Engineer: The target is an HTH marR-type domain-containing protein from Actinomycetes, and the site spans several helices and adjoining loops. The binder is an 86-residue minibinder.

Target sequence: MTSPGPADTAAELADALTRAMKRIRRRTMQRLEPYGITPAQARALRTLAHAPGCESAETMRLSELAERLRIAPRSATTVVDALEEAGLVARTPDPADRRAVRLVLTTAGHGALERISQVRHEVAQQYFGPVSPAEQDSLLRALRHAEEAYEAGTTP

Starting binder: SGKEELARKMKEEAYAKLPSAEEYLRSKGLLSPRNMRRLRAKVDDYVDDYVRDMDSFTPAYAADAVQMAYDELLDEIELDEALAAA

Analyst: Every structure and outcome here is a computed prediction about the interface, with no laboratory measurement behind it. Each candidate is compared with the incumbent, the best design so far.

Engineer: What does D to N at position 64, in the binder's helix 3, do?

Analyst: Predicted affinity decreases sharply. D64 forms a salt bridge with target R25 and rests against target P39. Asparagine is similar in size but uncharged, and leaves the binder without a reliable placement, which suggests the charge matters.

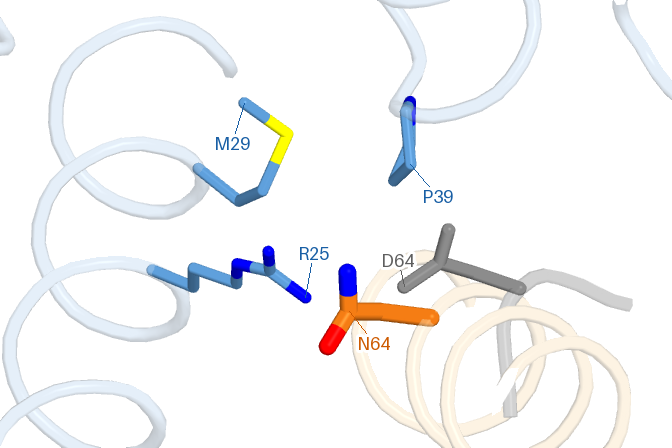
D to N at position 64, with the old side chain gray, the new one orange, and target R25, M29 and P39 blue. The close-ups each come from a single predicted structure, whose polar contacts are dashed; the discussion ignores those that don't recur across predictions.

Engineer: And E to L at position 23, in helix 1?

Analyst: The swap is predicted to be neutral. Leucine gives up contact with target A72 and a salt bridge to target R74, while binder E78 pairs with target R70, perhaps compensating. E23 stays.

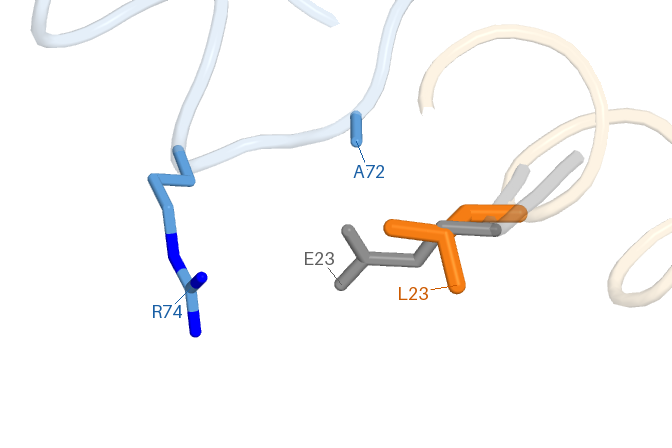
E to L at position 23, near target A72 and R74.

Engineer: How about Y to H at position 61, in helix 3?

Analyst: Computed binding holds level. Histidine keeps the hydrogen bond to target E33, but its smaller ring loses the packing against target M29 and P39. Binder E78 again gains a bridge to target R70. The incumbent stands.

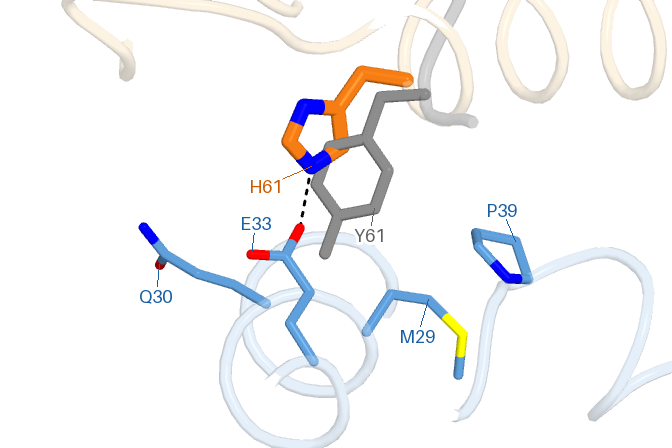
Y to H at position 61, near target M29, E33 and P39.

Engineer: What about D to Q at position 64?

Analyst: It is predicted to impair binding severely, and no dependable complex emerges. Both neutral amides fare badly here, pointing to a need for negative charge opposite target R25.

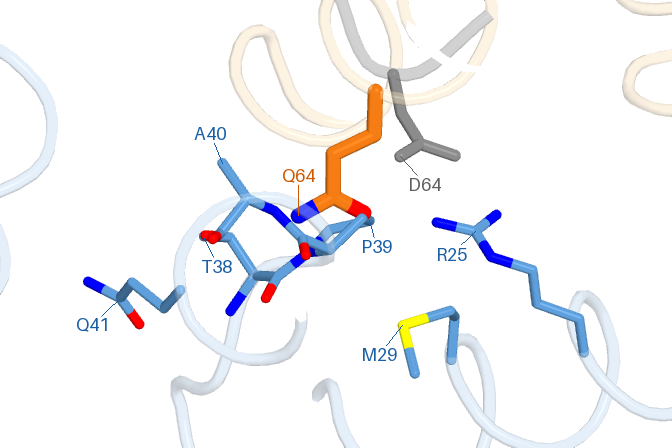
D to Q at position 64, near target R25, M29 and P39.

Engineer: In helix 2, what comes of D to A at position 49?

Analyst: Computed binding goes down steeply. D49 has a backbone hydrogen bond with target R26, and with alanine the docking becomes uncertain. Losing an acid beside an arginine may contribute, though that bond alone doesn't explain the drop.

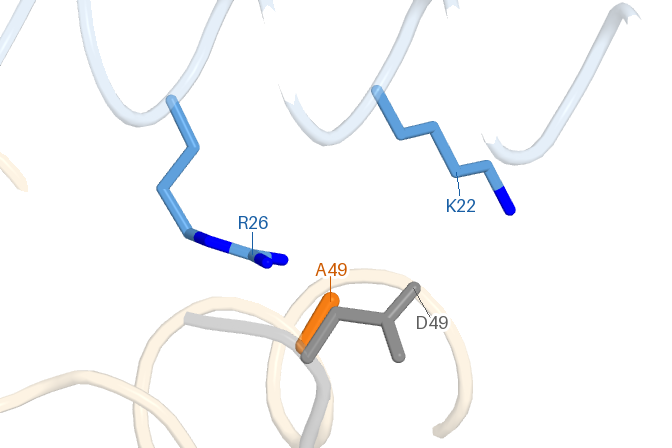
D to A at position 49, near target K22 and R26.

Engineer: And Y to K at position 50, next door?

Analyst: This is predicted to be strongly deleterious. Y50 hydrogen-bonds to target R25 and lies against target R26. Lysine removes the ring and probably repels both arginines, and the candidate has no settled binding mode.

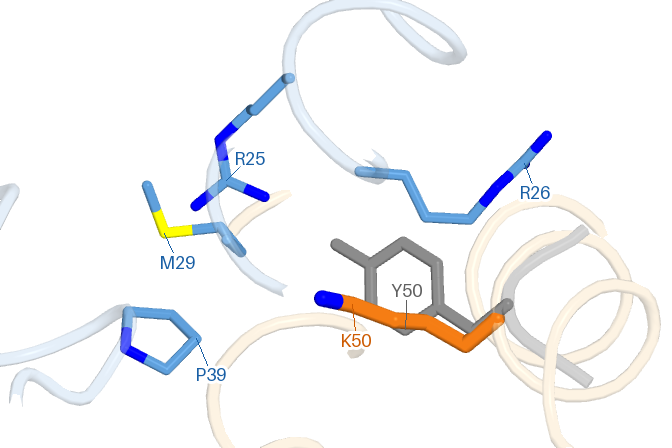
Y to K at position 50, near target R25 and R26.

Engineer: What does S to Q at position 20, in helix 1, give?

Analyst: Predicted affinity is essentially unchanged. Both polar side chains only graze target S75, and serine stays.

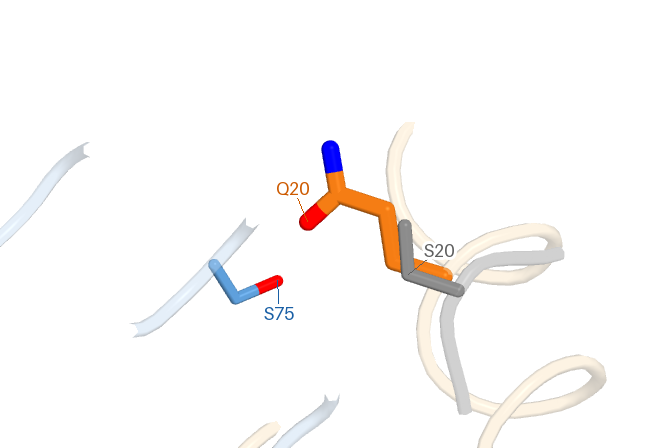
S to Q at position 20, near target S75.

Engineer: How does E to Q at position 78, in helix 3, fare?

Analyst: Predicted affinity decreases greatly, and the binder's placement becomes unreliable. E78 only brushes target R70, so direct contacts don't account for this. Longer-range charge attraction is one possibility.

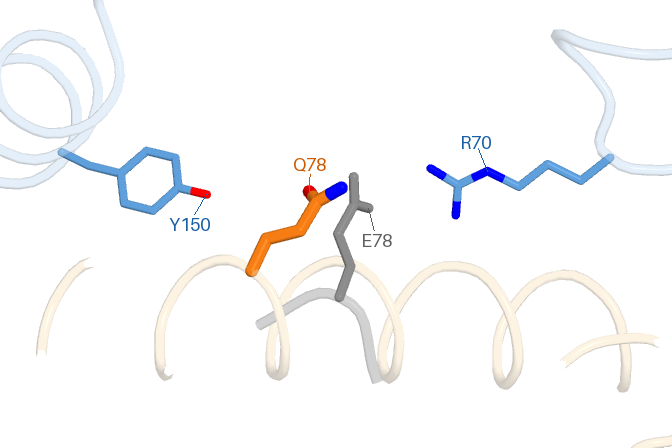
E to Q at position 78, near target R70 and Y150.

Engineer: And D to R at position 75, on the same helix?

Analyst: Computed binding goes far down. D75 makes a salt bridge with target R70, so arginine likely turns attraction into repulsion. No trustworthy arrangement results, and the starting design remains the incumbent.

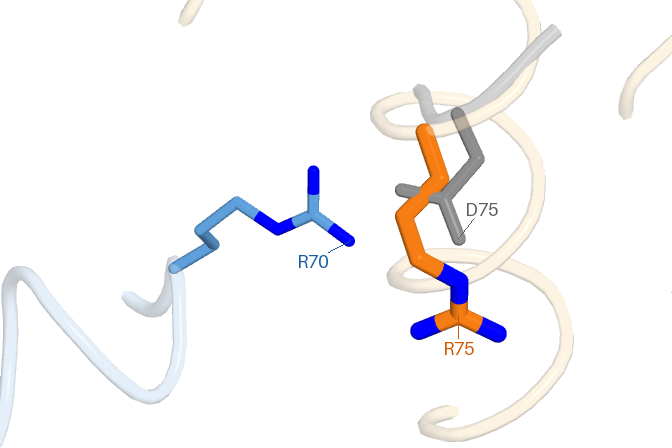
D to R at position 75, near target R70.

Engineer: What about Y to F at position 61?

Analyst: This swap is predicted to improve binding. Removing the hydroxyl costs the hydrogen bond to target E33, but the ring now nestles against target Q30 and E33 as well as M29 and P39. Binder D53 also gains a salt bridge to target R27. The broader packing may explain the gain, and this candidate becomes the incumbent.

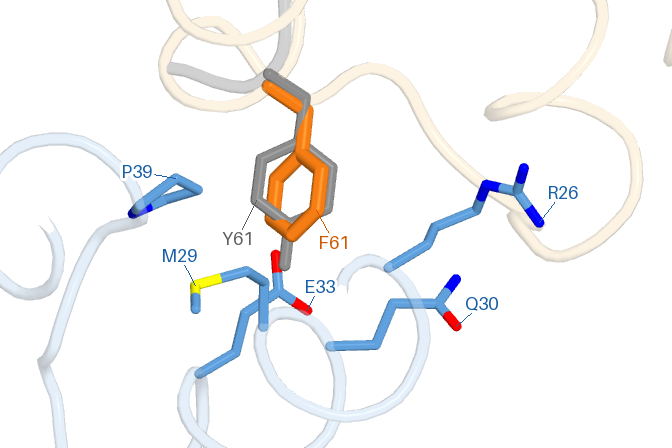
Y to F at position 61, near target M29, Q30, E33 and P39.

Engineer: And Y to E at position 46, in helix 2?

Analyst: Predicted affinity increases. Tyrosine leans on target K22, whereas glutamate forms salt bridges with both target K22 and R26, apparently a better match for this basic patch. Elsewhere, binder K28, D53 and M54 gain contacts with target E67, R23 and Q30, respectively, while the bridge to target R27 and binder Q67's hydrogen bond to target L69 lapse. E46 is carried forward with F61.

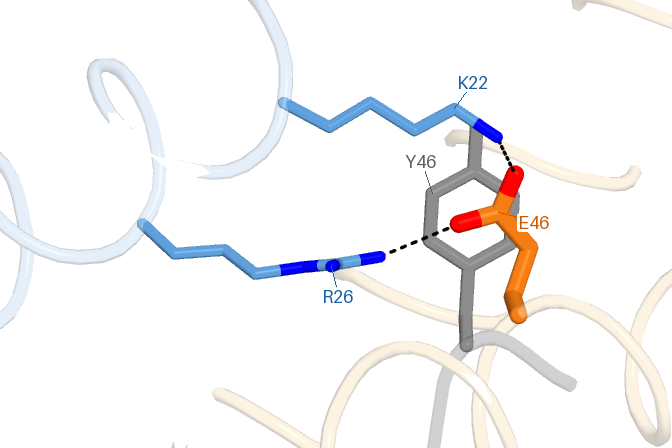
Y to E at position 46, near target K22 and R26.

Engineer: What follows from D to E at position 49?

Analyst: Computed binding hardly moves. In the incumbent, D49 bridges to target R26. The longer glutamate reaches target K22 too, but binder D53 loses its packing against target R23. D49 stays.

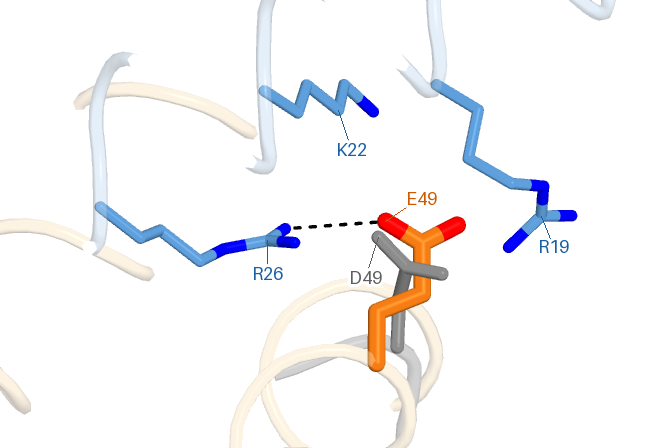
D to E at position 49, near target R19, K22 and R26.

Engineer: How about Y to L at position 50?

Analyst: It is predicted to be deleterious, so Y50 remains. Leucine still touches target R26, though binder D53 stops packing against target R23. A flat aromatic ring may suit the arginine better than a branched chain does.

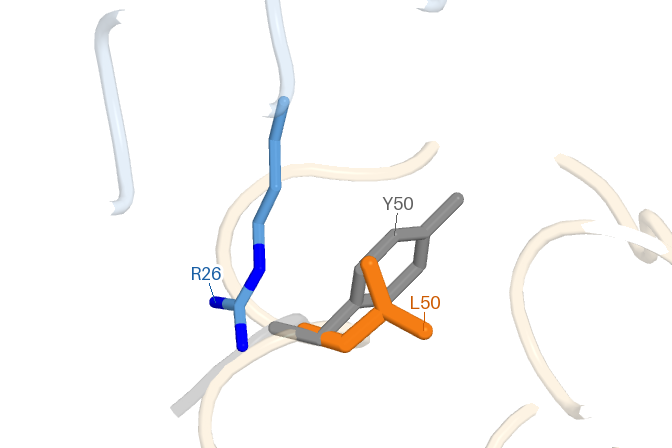
Y to L at position 50, near target R26.

Engineer: And F to Y at position 61, in this background?

Analyst: The reversal is predicted to be neutral. Tyrosine keeps the packing against target M29, E33 and P39 and hydrogen-bonds to the target backbone at M29 and Q30. Phenylalanine's earlier edge thus seems to depend on context, but F61 stays.

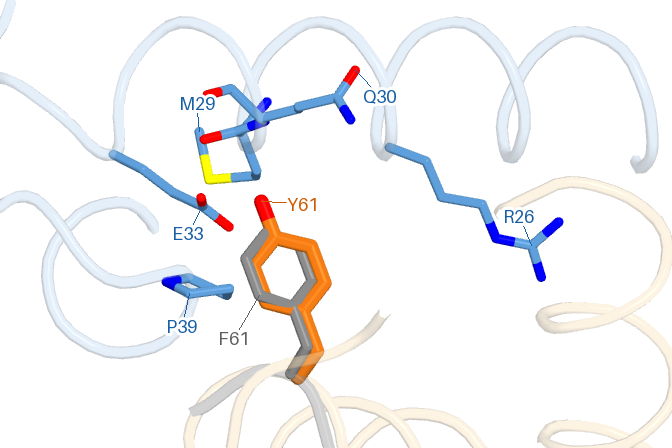
F to Y at position 61, near target M29, Q30, E33 and P39.

Engineer: What does D to N at position 71, in helix 3, do?

Analyst: Predicted affinity stays about the same. Salt bridges to target R43 and R70 disappear, leaving asparagine skimming target L69 and R70. Binder D64 picks up target R43 and binder Y70 settles against target R70, possibly covering the loss. D71 is retained.

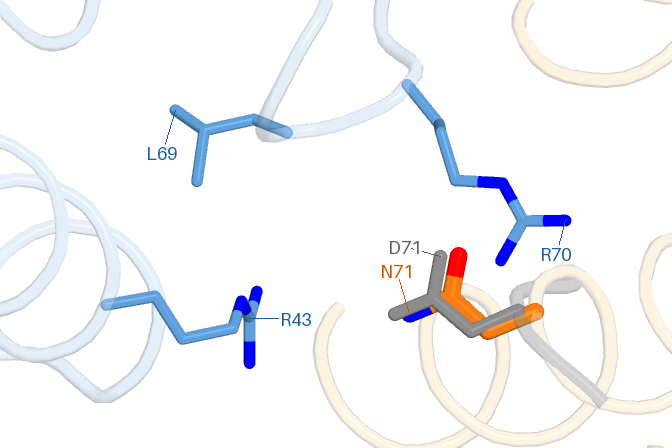
D to N at position 71, near target R43, L69 and R70.

Engineer: And D to E at position 53, in helix 2?

Analyst: Computed binding is steady. Glutamate holds target R23 but lets go of target R26 and R27. New contacts, including a bridge from binder E72 to target K22, may offset that. The incumbent stands.

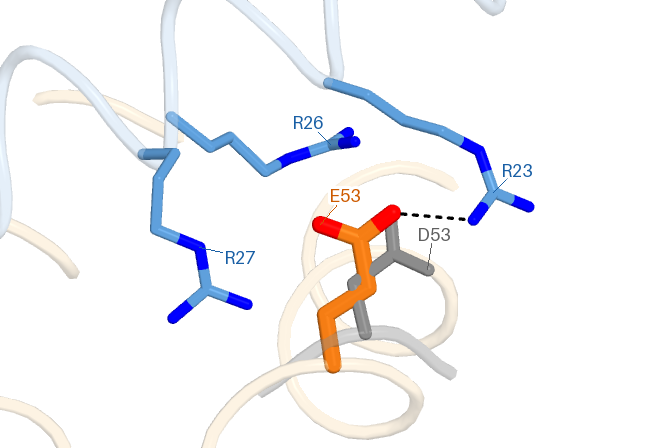
D to E at position 53, near target R23, R26 and R27.

Engineer: What about E to L at position 46?

Analyst: The swap is predicted to impair binding heavily. Leucine touches target K22 but cannot form either salt bridge, and target R26 also loses its bridge to binder D49, which shifts to target K22, and its packing with binder Y50. E46 appears to organize this patch and is kept.

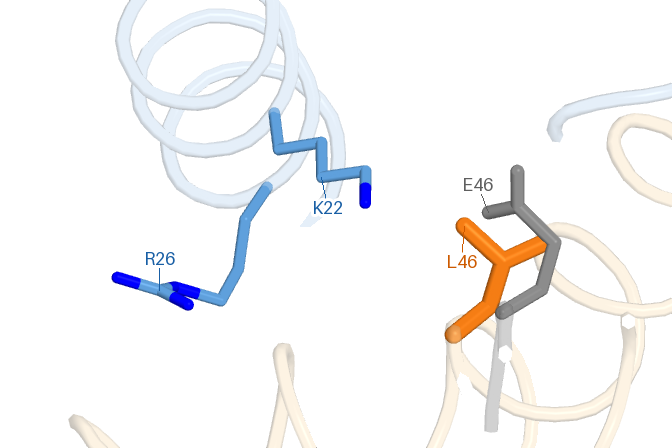
E to L at position 46, near target K22 and R26.

Engineer: How does S to N at position 20 fare?

Analyst: Computed binding goes up, making this the incumbent. Serine has no consistent target contact here, and asparagine merely brushes target S75. Binder D53 regains its bridge to target R27, binder M54 meets target R26, and binder Y70 trades a hydrogen bond to target R70's backbone for packing. Since glutamine grazes the same residue without benefit, the effect may be indirect.

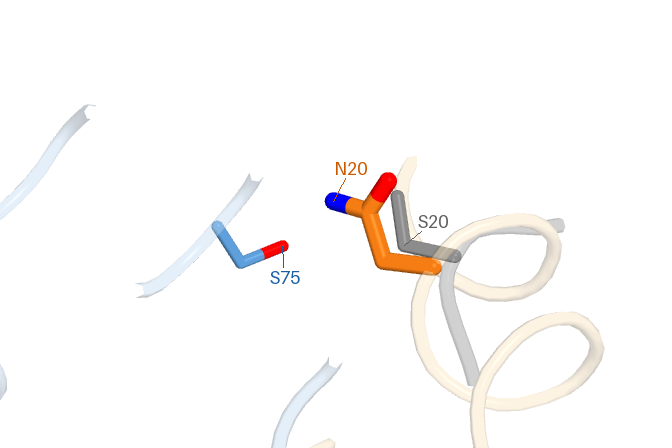
S to N at position 20, near target S75.

Engineer: Which design is best overall?

Analyst: The one carrying N20, E46 and F61. Its predicted affinity is far above the start's, and its interface is modelled with confidence.

Final binder: SGKEELARKMKEEAYAKLPNAEEYLRSKGLLSPRNMRRLRAKVDDEVDDYVRDMDSFTPAFAADAVQMAYDELLDEIELDEALAAA

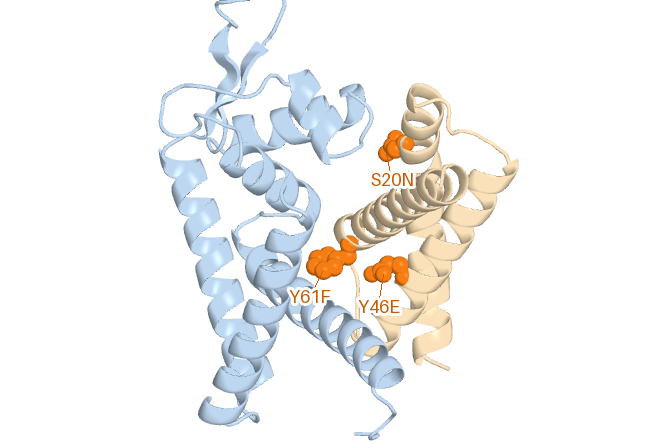
The final complex, with the target pale blue, the binder pale orange, and side chains that differ from the start as orange spheres.

Engineer: What does this target want from a binder?

Analyst: The predictions favor acids facing its arginines and lysine: binder E46 at target K22 and R26, either acid at binder position 49, binder D64 at target R25, and binder D75 at target R70. They also favor keeping binder E78, despite its faint contact.

For packing, they favor binder Y50 against target R26 and a ring at binder position 61 near target M29 and P39, where phenylalanine matches or beats tyrosine. Asparagine is preferred at binder position 20 for unclear reasons, while positions 23, 53 and 71 each tolerate the one swap tried, so not every salt bridge is essential.

On the binder, the predictions argue against removing the charge at 46, 49, 64 or 78, replacing the ring at 50 with leucine, and placing positive side chains at 50 or 75.